# Side-chain substitutions in a minibinder against Similichlamydia putative low calcium response protein H

A helical phenylalanine, lying between a patch of leucines and isoleucines and a polar edge of glutamines and threonine, marks the site addressed here on putative low calcium response protein H from Similichlamydia. The binder is a helical miniprotein of 63 residues. All structures and changes in binding described below are computational predictions, not experimental observations.

Target sequence: MKTKEKKKKQSTKNQYSSFLGGEGIDAVTLEKFFQSASAQKTTNAPSLKELIGVIQTLPPLYESVDLSQEKVESIYALGYQAYEQGRYEDAIKHFRLAYMLDSRNDKYLFSLGLALEKNKDFFQATTAYQFWSSFHPESPFGHFRTGICFLEMEDIASAKSFFQESLSLSKVNNDFSPIYERTLLYISGLEG

Starting binder sequence: SKKETARNFMVLLRLLTWFPKSRAEKVINIVGKNEKDKELLKEAFKLTIEGKYKEAFKTLEKI

Predicted structure:
């Protein structure tokens, strides 16, 4: 097994280095690729998905504390039970722990966002929803919830921006007609 | 653009406050392409923990 540690070190040192360090690639091809990557680095912002995806390249925390994924699901279930009972602070604690232990599971993240929103912790809810949206680029739901959270915080400019993103994504897919209609109402009310 | 870069890093740093500090720093060391960027990210992360989001954003614009 070419050790996960060696491949991981290659990945952490330079995410392009291990890709291009393969045998059989000539120097001209490598130089052209590095120049393209360098230009991209200096002129292009890294995407949110790329930045946050780094968290998912690390081993899940539940492994490092000798827990099973099933145990993480049990923690999530306790959070869900608390949420259904309206105990939102308890739900947040359980969902956050589940997500911290297994950051690859999107349902923990979205559930955490819902609990934070119910608990009126709107700023932290936007963090969860924006992260979720980065892995669901076709879905208007995270952007819609984010817009609502910014509206609750009276940040009208941010709310409009996220509602416009939700509108754009929901306009092109009939499965999202209800959220499209809801989003349009919010935008029209904010514009005048 | 520098504002787009700062926005994306800002969301990352806000999320990293939910993780143990050692894991957050490991992520920062991966996403920081050079020592200058890593130091800027660490400074912005500290400001984010302190709730000084405007100052954190200004720091991130230097990347």
């Amino acid at each position: 097994m070419k050790t996960k540690e060696k491949k991981k070190k290659q990945s952490t040192k330079n995410q392009y280095s291990s890709f291009l360090g393969g045998e059989g690639i000539d120097a001209v091809t490598l130089e052209k690729f590095f120049q393209s990557a360098s230009a991209q680095k200096t002129t292009n912002a890294p995407s949110l998905k790329e930045l946050i995806g780094v968290i998912q390249t690390l081993p899940p925390l539940y492994e490092s504390v000798d827990l099973s994924q099933e145990k993480v699901e049990s923690i999530y279930a306790l959070g869900y039970q608390a949420y259904e009972q309206g105990r939102y602070e308890d739900a947040i604690k359980h969902f956050r722990l589940a997500y911290m232990l297994d950051s690859r599971n999107d349902k923990y993240l979205f559930s955490l966002g819902l609990a934070l929103e119910k608990n009126k912790d709107f700023f932290q809810a936007t963090t969860a929803y924006q992260f979720w949206s980065s892995f669901h680029p076709e879905s208007p739901f995270g952007h819609f919830r984010t817009g609502i959270c910014f509206l609750e915080m009276e940040d009208i400019a941010s709310a409009k921006s996220f509602f416009q993103e939700s509108l754009s994504l929901s306009k092109v897919n009939n499965d999202f007609s209800p959220i499209y209609e809801r989003t349009l109402l919010y935008i029209s009310g904010l514009e005048g | 653009s520098k504002k787009e870069t700062a926005r994306n890093f800002m969301v990352l740093l806000r999320l990293l406050t939910w993780f143990p500090k050692s894991r957050a720093e490991k992520v920062i060391n991966i996403v920081g392409k050079n020592e200058k960027d890593k130091e800027l990210l660490k400074e912005a992360f500290k400001l984010t923990i302190e709730g000084k989001y405007k100052e954190a954003f200004k720091t991130l614009e230097k990347i």

That phenylalanine is target F131, which meets L15 in the binder's first helix. The same helix covers target L48, L51, I52 and I55 and reaches Q124, T127 and Q130. The following loop lies against target Y99 and M100, and the second helix runs past target V54 and L58. Each design is made from the running best, initially the starting binder, and compared with it.

## 1. R14->D and L15->F

Together, R14->D and L15->F in the first helix are expected to reduce affinity. Binder R14 rests against target F123 and T127 and hydrogen-bonds to Q130, whereas aspartate makes no persistent contact. Binder F15 keeps the leucine's contacts with target I55 and F131 and adds Y99, while binder Y53 loses target F123. The short, charged aspartate is a plausible cause, but the substitutions cannot be judged separately. Neither is kept.

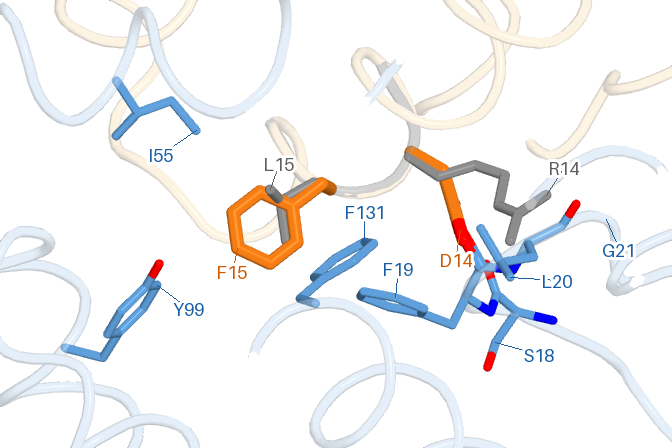
L15->F and R14->D near target I55, Y99 and F131, with the old binder laid onto the new pose, old side chains in gray, new ones in orange and target residues in blue. Only one of the repeated predictions is pictured each time, with dashes for its possible hydrogen bonds; only those that persist from model to model count as bonds in the text.

## 2. T5->P and K33->R

Predicted affinity is essentially unchanged by T5->P and K33->R. Near the start of the first helix, binder T5 grazes target A45 and P46, and proline settles against A45. Binder K33, in a loop, has no lasting partner, and arginine only brushes target K41. The pose shifts, but these peripheral contacts appear to matter little, and the running best stands.

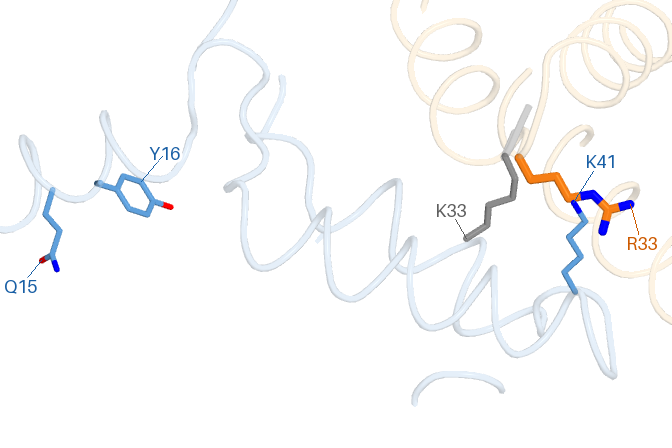
K33->R with target Q15, Y16 and K41.

## 3. K54->D

K54->D, in the fourth helix, is expected to leave affinity about the same. Neither side chain engages the target, which probably explains why the charge reversal is tolerated. Elsewhere, binder L12 trades target I52 for I55, while binder L15 and F19 lose I55. The substitution is not retained.

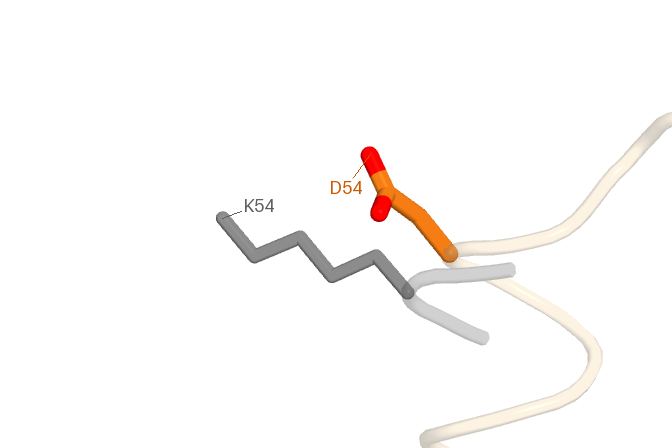
K54->D, with no target residue close enough to be drawn.

## 4. R23->T

Affinity is expected to fall with R23->T in the second helix. Binder R23 lies along target L58 and L61 and hydrogen-bonds to the backbone of P59. Threonine only skims those leucines and lacks the bond. Arginine seems suited here because its long aliphatic stem covers nonpolar surface while its tip reaches the backbone. R23 stays.

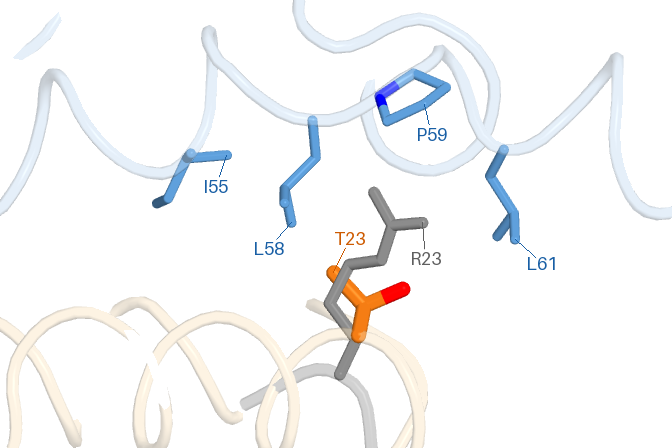
R23->T with target I55, L58, P59 and L61.

## 5. R14->N

The single substitution R14->N is expected to enhance affinity. Asparagine preserves the contact with target F123 and hydrogen-bonds to T127, where arginine bonds to Q130. Binder L12 gains target F131 and binder W18 gains target Y99, although binder L12, L15 and V27 lose target I52, I55 and V54, respectively. A compact, neutral amide may be easier to accommodate at this partly nonpolar edge than a long, charged side chain. This design becomes the running best.

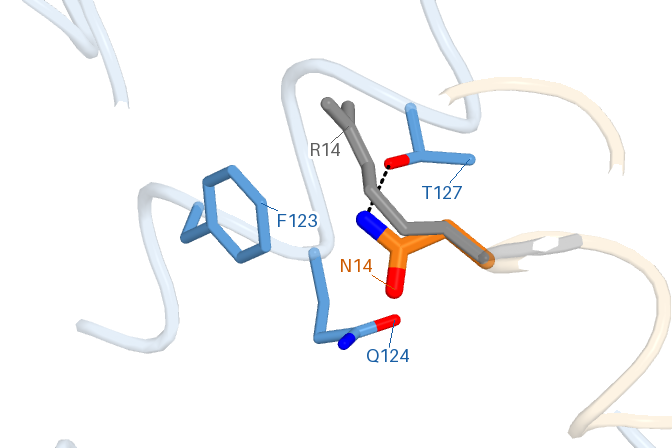
R14->N with target F123, Q124 and T127, the old binder laid onto the new pose.

## 6. F9->E and G51->A

Combining F9->E with G51->A is expected to reduce affinity. Binder F9, in the first helix, covers target P46 and L51, but glutamate hardly reaches L51. Binder G51, in a loop, has faint contacts with target G21 and E23 that alanine lacks. The bond from binder N14 to target T127 also disappears, as does the contact of binder K26 with target L58. Replacing an aromatic ring with a charge on nonpolar surface is the likelier cause, though it is not isolated. Both substitutions are dropped.

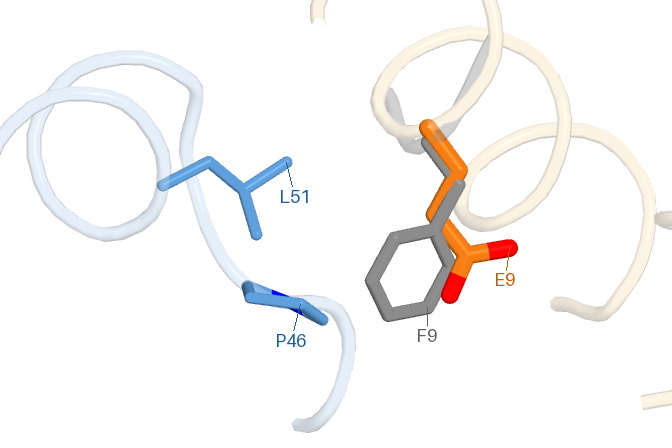
F9->E with target P46 and L51.

## 7. K26->L and E50->A

With K26->L in the second helix and E50->A in the third, enhanced affinity is expected. Leucine contacts target L58, as lysine does, and alanine gives up the glutamate's marginal contact with target G21. The pose shifts, and binder N14 loses its bond to target T127. Leucine may be the better chemical match for L58, but the contacts neither explain the gain nor assign it to either substitution. Both are carried forward in the new running best.

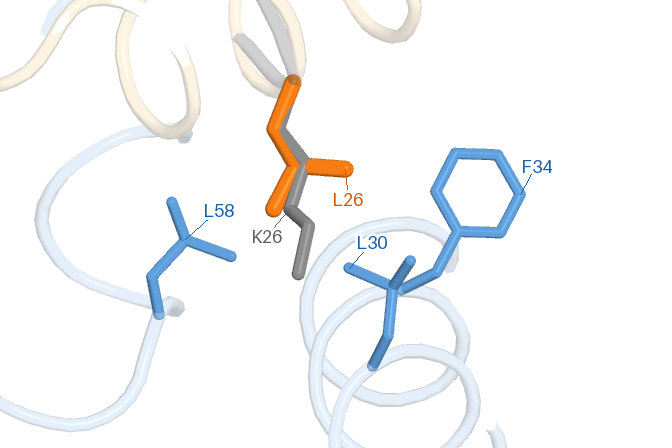
K26->L with target L30, F34 and L58, the old binder laid onto the new pose.

## 8. N8->S and V27->I

N8->S and V27->I are together expected to reduce affinity sharply. Binder N8, in the first helix, touches target L48 and hydrogen-bonds to the backbone of P46; the shorter serine retains only L48. In the second helix, binder V27 meets target I55, whereas isoleucine meets V54 and L58. Binder T5 gains target A45. The missing backbone bond, the altered packing or both could be responsible, and the pair is discarded.

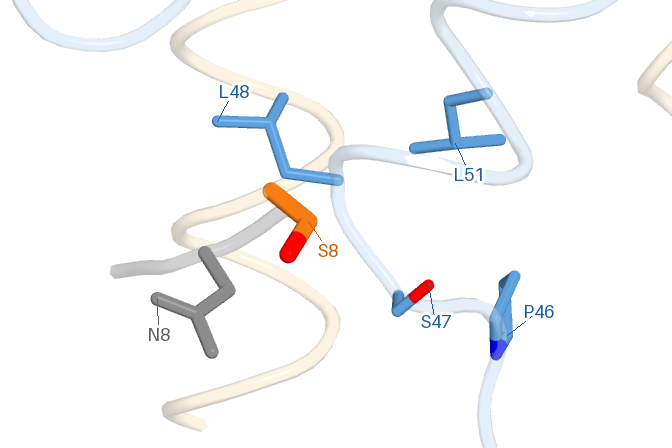
N8->S with target P46, S47, L48 and L51.

## 9. P20->I and K21->F

For P20->I with K21->F, a large reduction in affinity is expected. Binder P20, in the loop before the second helix, nestles among the target's F19, L20, L61 and M100, while binder K21 has no stable contact. The new design cannot be placed reliably on the target, so its contacts are unknown. Proline's restricted backbone may help shape this turn, but the added phenylalanine could also be at fault. The running best is unchanged.

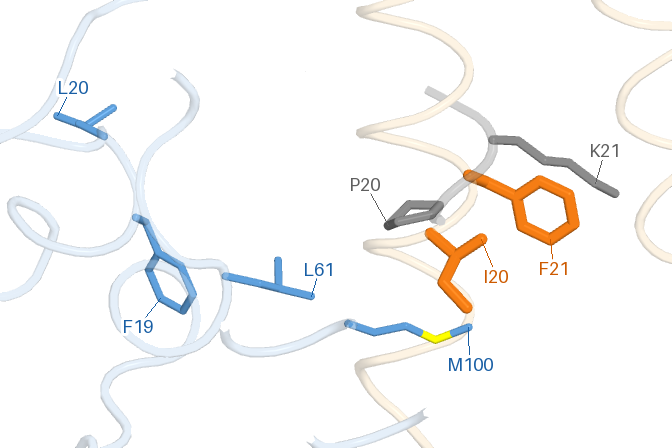
P20->I and K21->F with target F19, L20, L61 and M100.

## 10. V11->L

V11->L, in the first helix, is expected to enhance affinity. Valine and leucine both contact target L48, T127, Q130 and F131, so the longer side chain may simply fill the same space more completely. The pose shifts, and binder N14 gains hydrogen bonds to target Q124 and T127, while binder L12 loses target F131 and binder Y53 loses target F123. The substitution joins the running best.

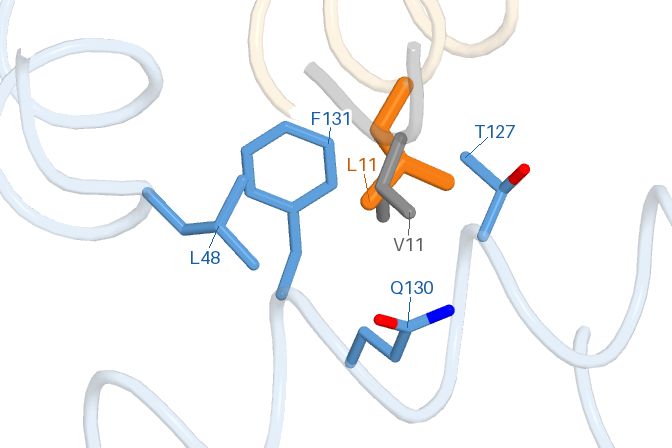
V11->L with target L48, T127, Q130 and F131.

## 11. N14->R

Restoring the starting residue through N14->R is expected to reduce affinity greatly. Binder N14 touches target F123 and bonds to Q124 and T127. Arginine lies against target F123 and T127 and bonds to T126, T127 and the F123 backbone. As the pose shifts, binder L15 gains target I52 and T127, and binder W18 touches target Q124 without its former hydrogen bond. These plentiful contacts do not account for the loss, which may reflect the cost of accommodating a bulky, charged group. N14 is retained.

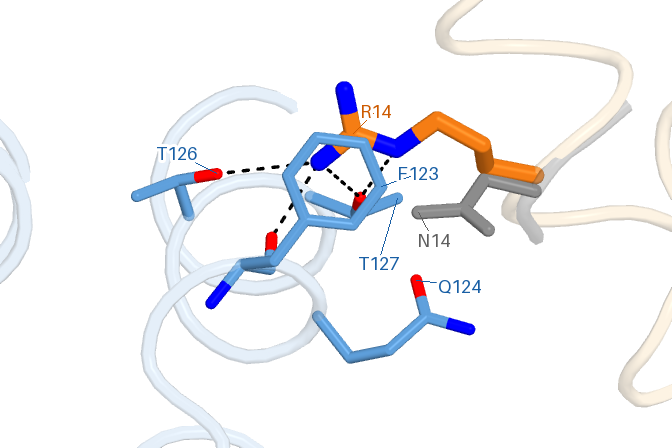
N14->R with target F123, Q124, T126 and T127.

## 12. R7->Y

No appreciable change in affinity is expected from R7->Y in the first helix. The arginine's hydrogen bond to target Q130 gives way to an aromatic contact with target F162. Binder M10, I30 and V31 pick up target F123, E31 and F34, respectively, and binder N14 loses its bond to target Q124. Gains and losses may offset one another, and R7 remains.

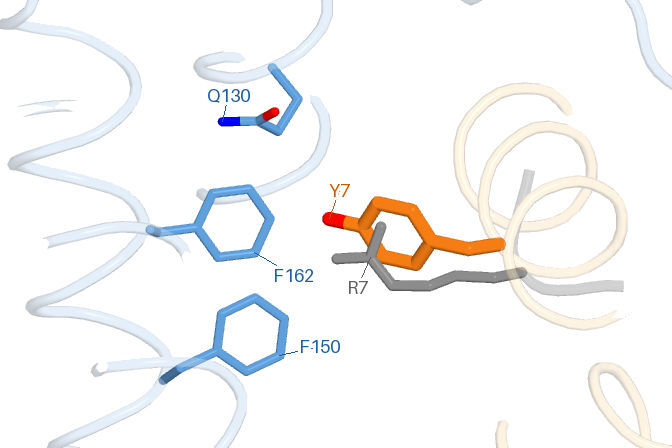
R7->Y with target Q130, F150 and F162.

## 13. W18->I

At the end of the first helix, W18->I leaves predicted affinity roughly level. Binder W18 spreads across target R96, Y99, L112, T127 and A128 and hydrogen-bonds to Q124. Isoleucine reaches only target Y99 and M100, while binder L15 gains target I52. The contacts do not explain why so much can be given up; a smaller hydrophobic residue apparently suffices. The running best keeps W18.

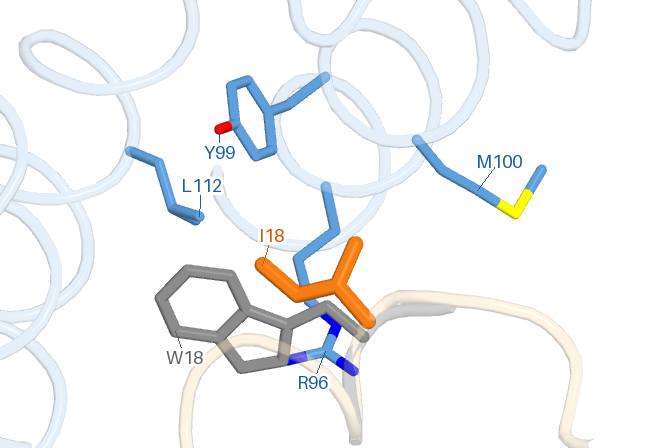
W18->I with target R96, Y99, M100 and L112, the old binder laid onto the new pose.

## 14. A44->G

A44->G, in the third helix, is expected to be about neutral for affinity. Neither residue has a sustained target contact. Binder M10 gains target F123, and binder N14 loses its bond to target Q124. Glycine generally destabilizes helices, but no penalty emerges in the predicted binding. The substitution is not adopted.

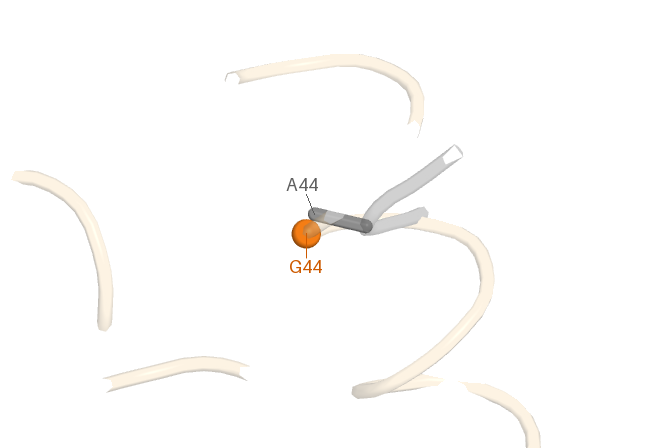
A44->G, with no target residue near enough to appear.

## 15. N14->Q

Expected affinity holds steady with N14->Q. Glutamine sits against target F123 and T127 but lacks the asparagine's hydrogen bonds to Q124 and T127. Those bonds therefore seem dispensable. Set beside arginine and, less directly, aspartate, this result suggests that a neutral side chain of moderate size matters more than any particular bond. The running best stays as it is.

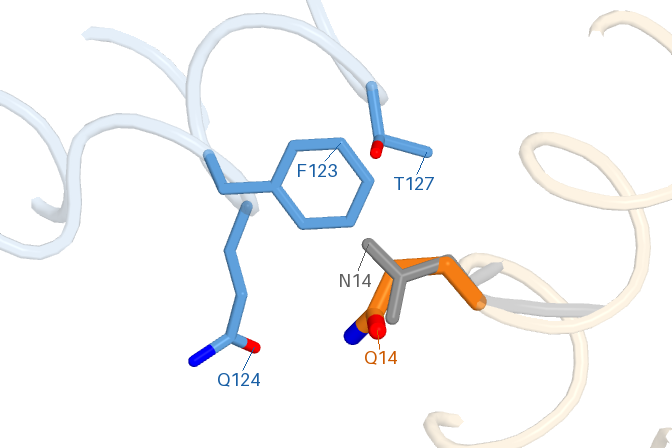
N14->Q with target F123, Q124 and T127.

## 16. L12->A

Shortening a first-helix side chain with L12->A is expected to reduce affinity. Both leucine and alanine touch target L51, but a methyl group presumably buries less of this nonpolar patch. The pose shifts, bringing binder M10 and Y53 against target F123 and binder K33 against target T42, apparently without making up the difference. L12 is kept.

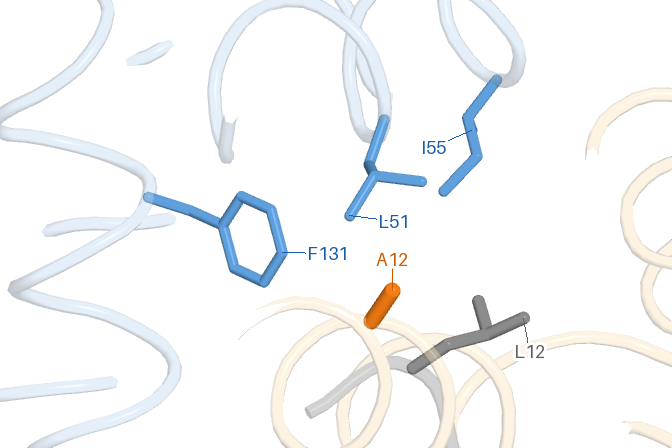
L12->A with target L51, I55 and F131.

## 17. L15->V

L15->V is expected to reduce affinity substantially. Binder L15 bridges target Y99 and F131, whereas valine reaches only F131. Binder L11 also loses target F131, binder F19 loses target I55, and binder N14 no longer bonds to target T127. Binder L12, W18 and Y53 gain target I55, L109 and F123, respectively. Shorter, beta-branched and less favorable in a helix, valine probably disturbs packing at the center of the interface. It is not carried forward.

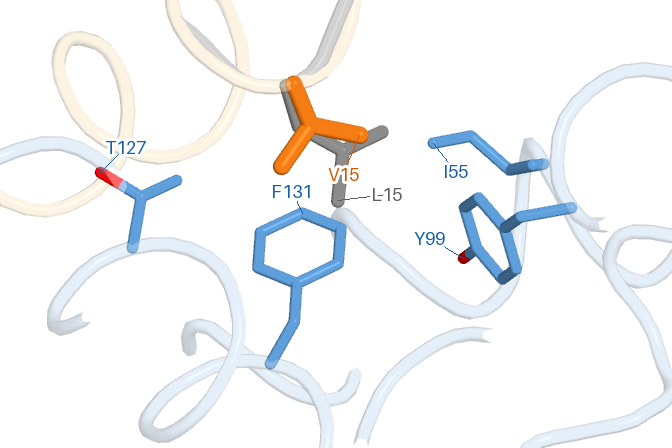
L15->V with target I55, Y99, T127 and F131, the old binder laid onto the new pose.

## Overall best design and the target's preferences

The overall best is design 10, which carries V11->L, R14->N, K26->L and E50->A. Together, these substitutions are expected to enhance affinity greatly over the starting binder, and the interface is predicted with confidence.

Final binder sequence: SKKETARNFMLLLNLLTWFPKSRAELVINIVGKNEKDKELLKEAFKLTIAGKYKEAFKTLEKI

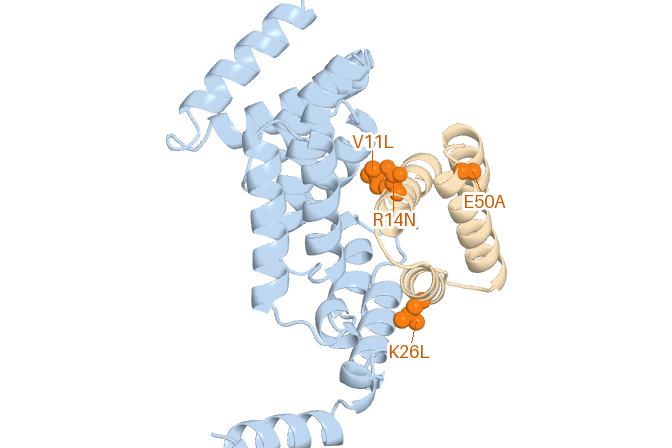
The whole final complex, with the target in pale blue, the binder in pale orange and the side chains that differ from the start as orange spheres.

The predictions favor a first helix that presents leucines at binder positions 11, 12 and 15 to target L48, L51, Y99 and F131. A smaller side chain fares worse at each. At binder position 14, facing target F123, Q124 and T127, they favor a neutral amide, either asparagine or glutamine. At position 23, arginine is preferred to threonine, probably because it both covers target L58 and L61 and reaches the P59 backbone.

Paired substitutions give less direct support for keeping binder N8 and F9 against the target's P46 loop, P20 in the turn, and L26 and V27 beside target L58 and I55. Binder position 7 tolerates tyrosine and position 18 isoleucine, and the substitutions at 5, 33, 44 and 54 make little predicted difference. The main things to avoid, according to the predictions, are arginine at position 14, shortening the central leucines or R23 and, more tentatively, acidic residues at positions 9 and 14 or loss of the proline at 20.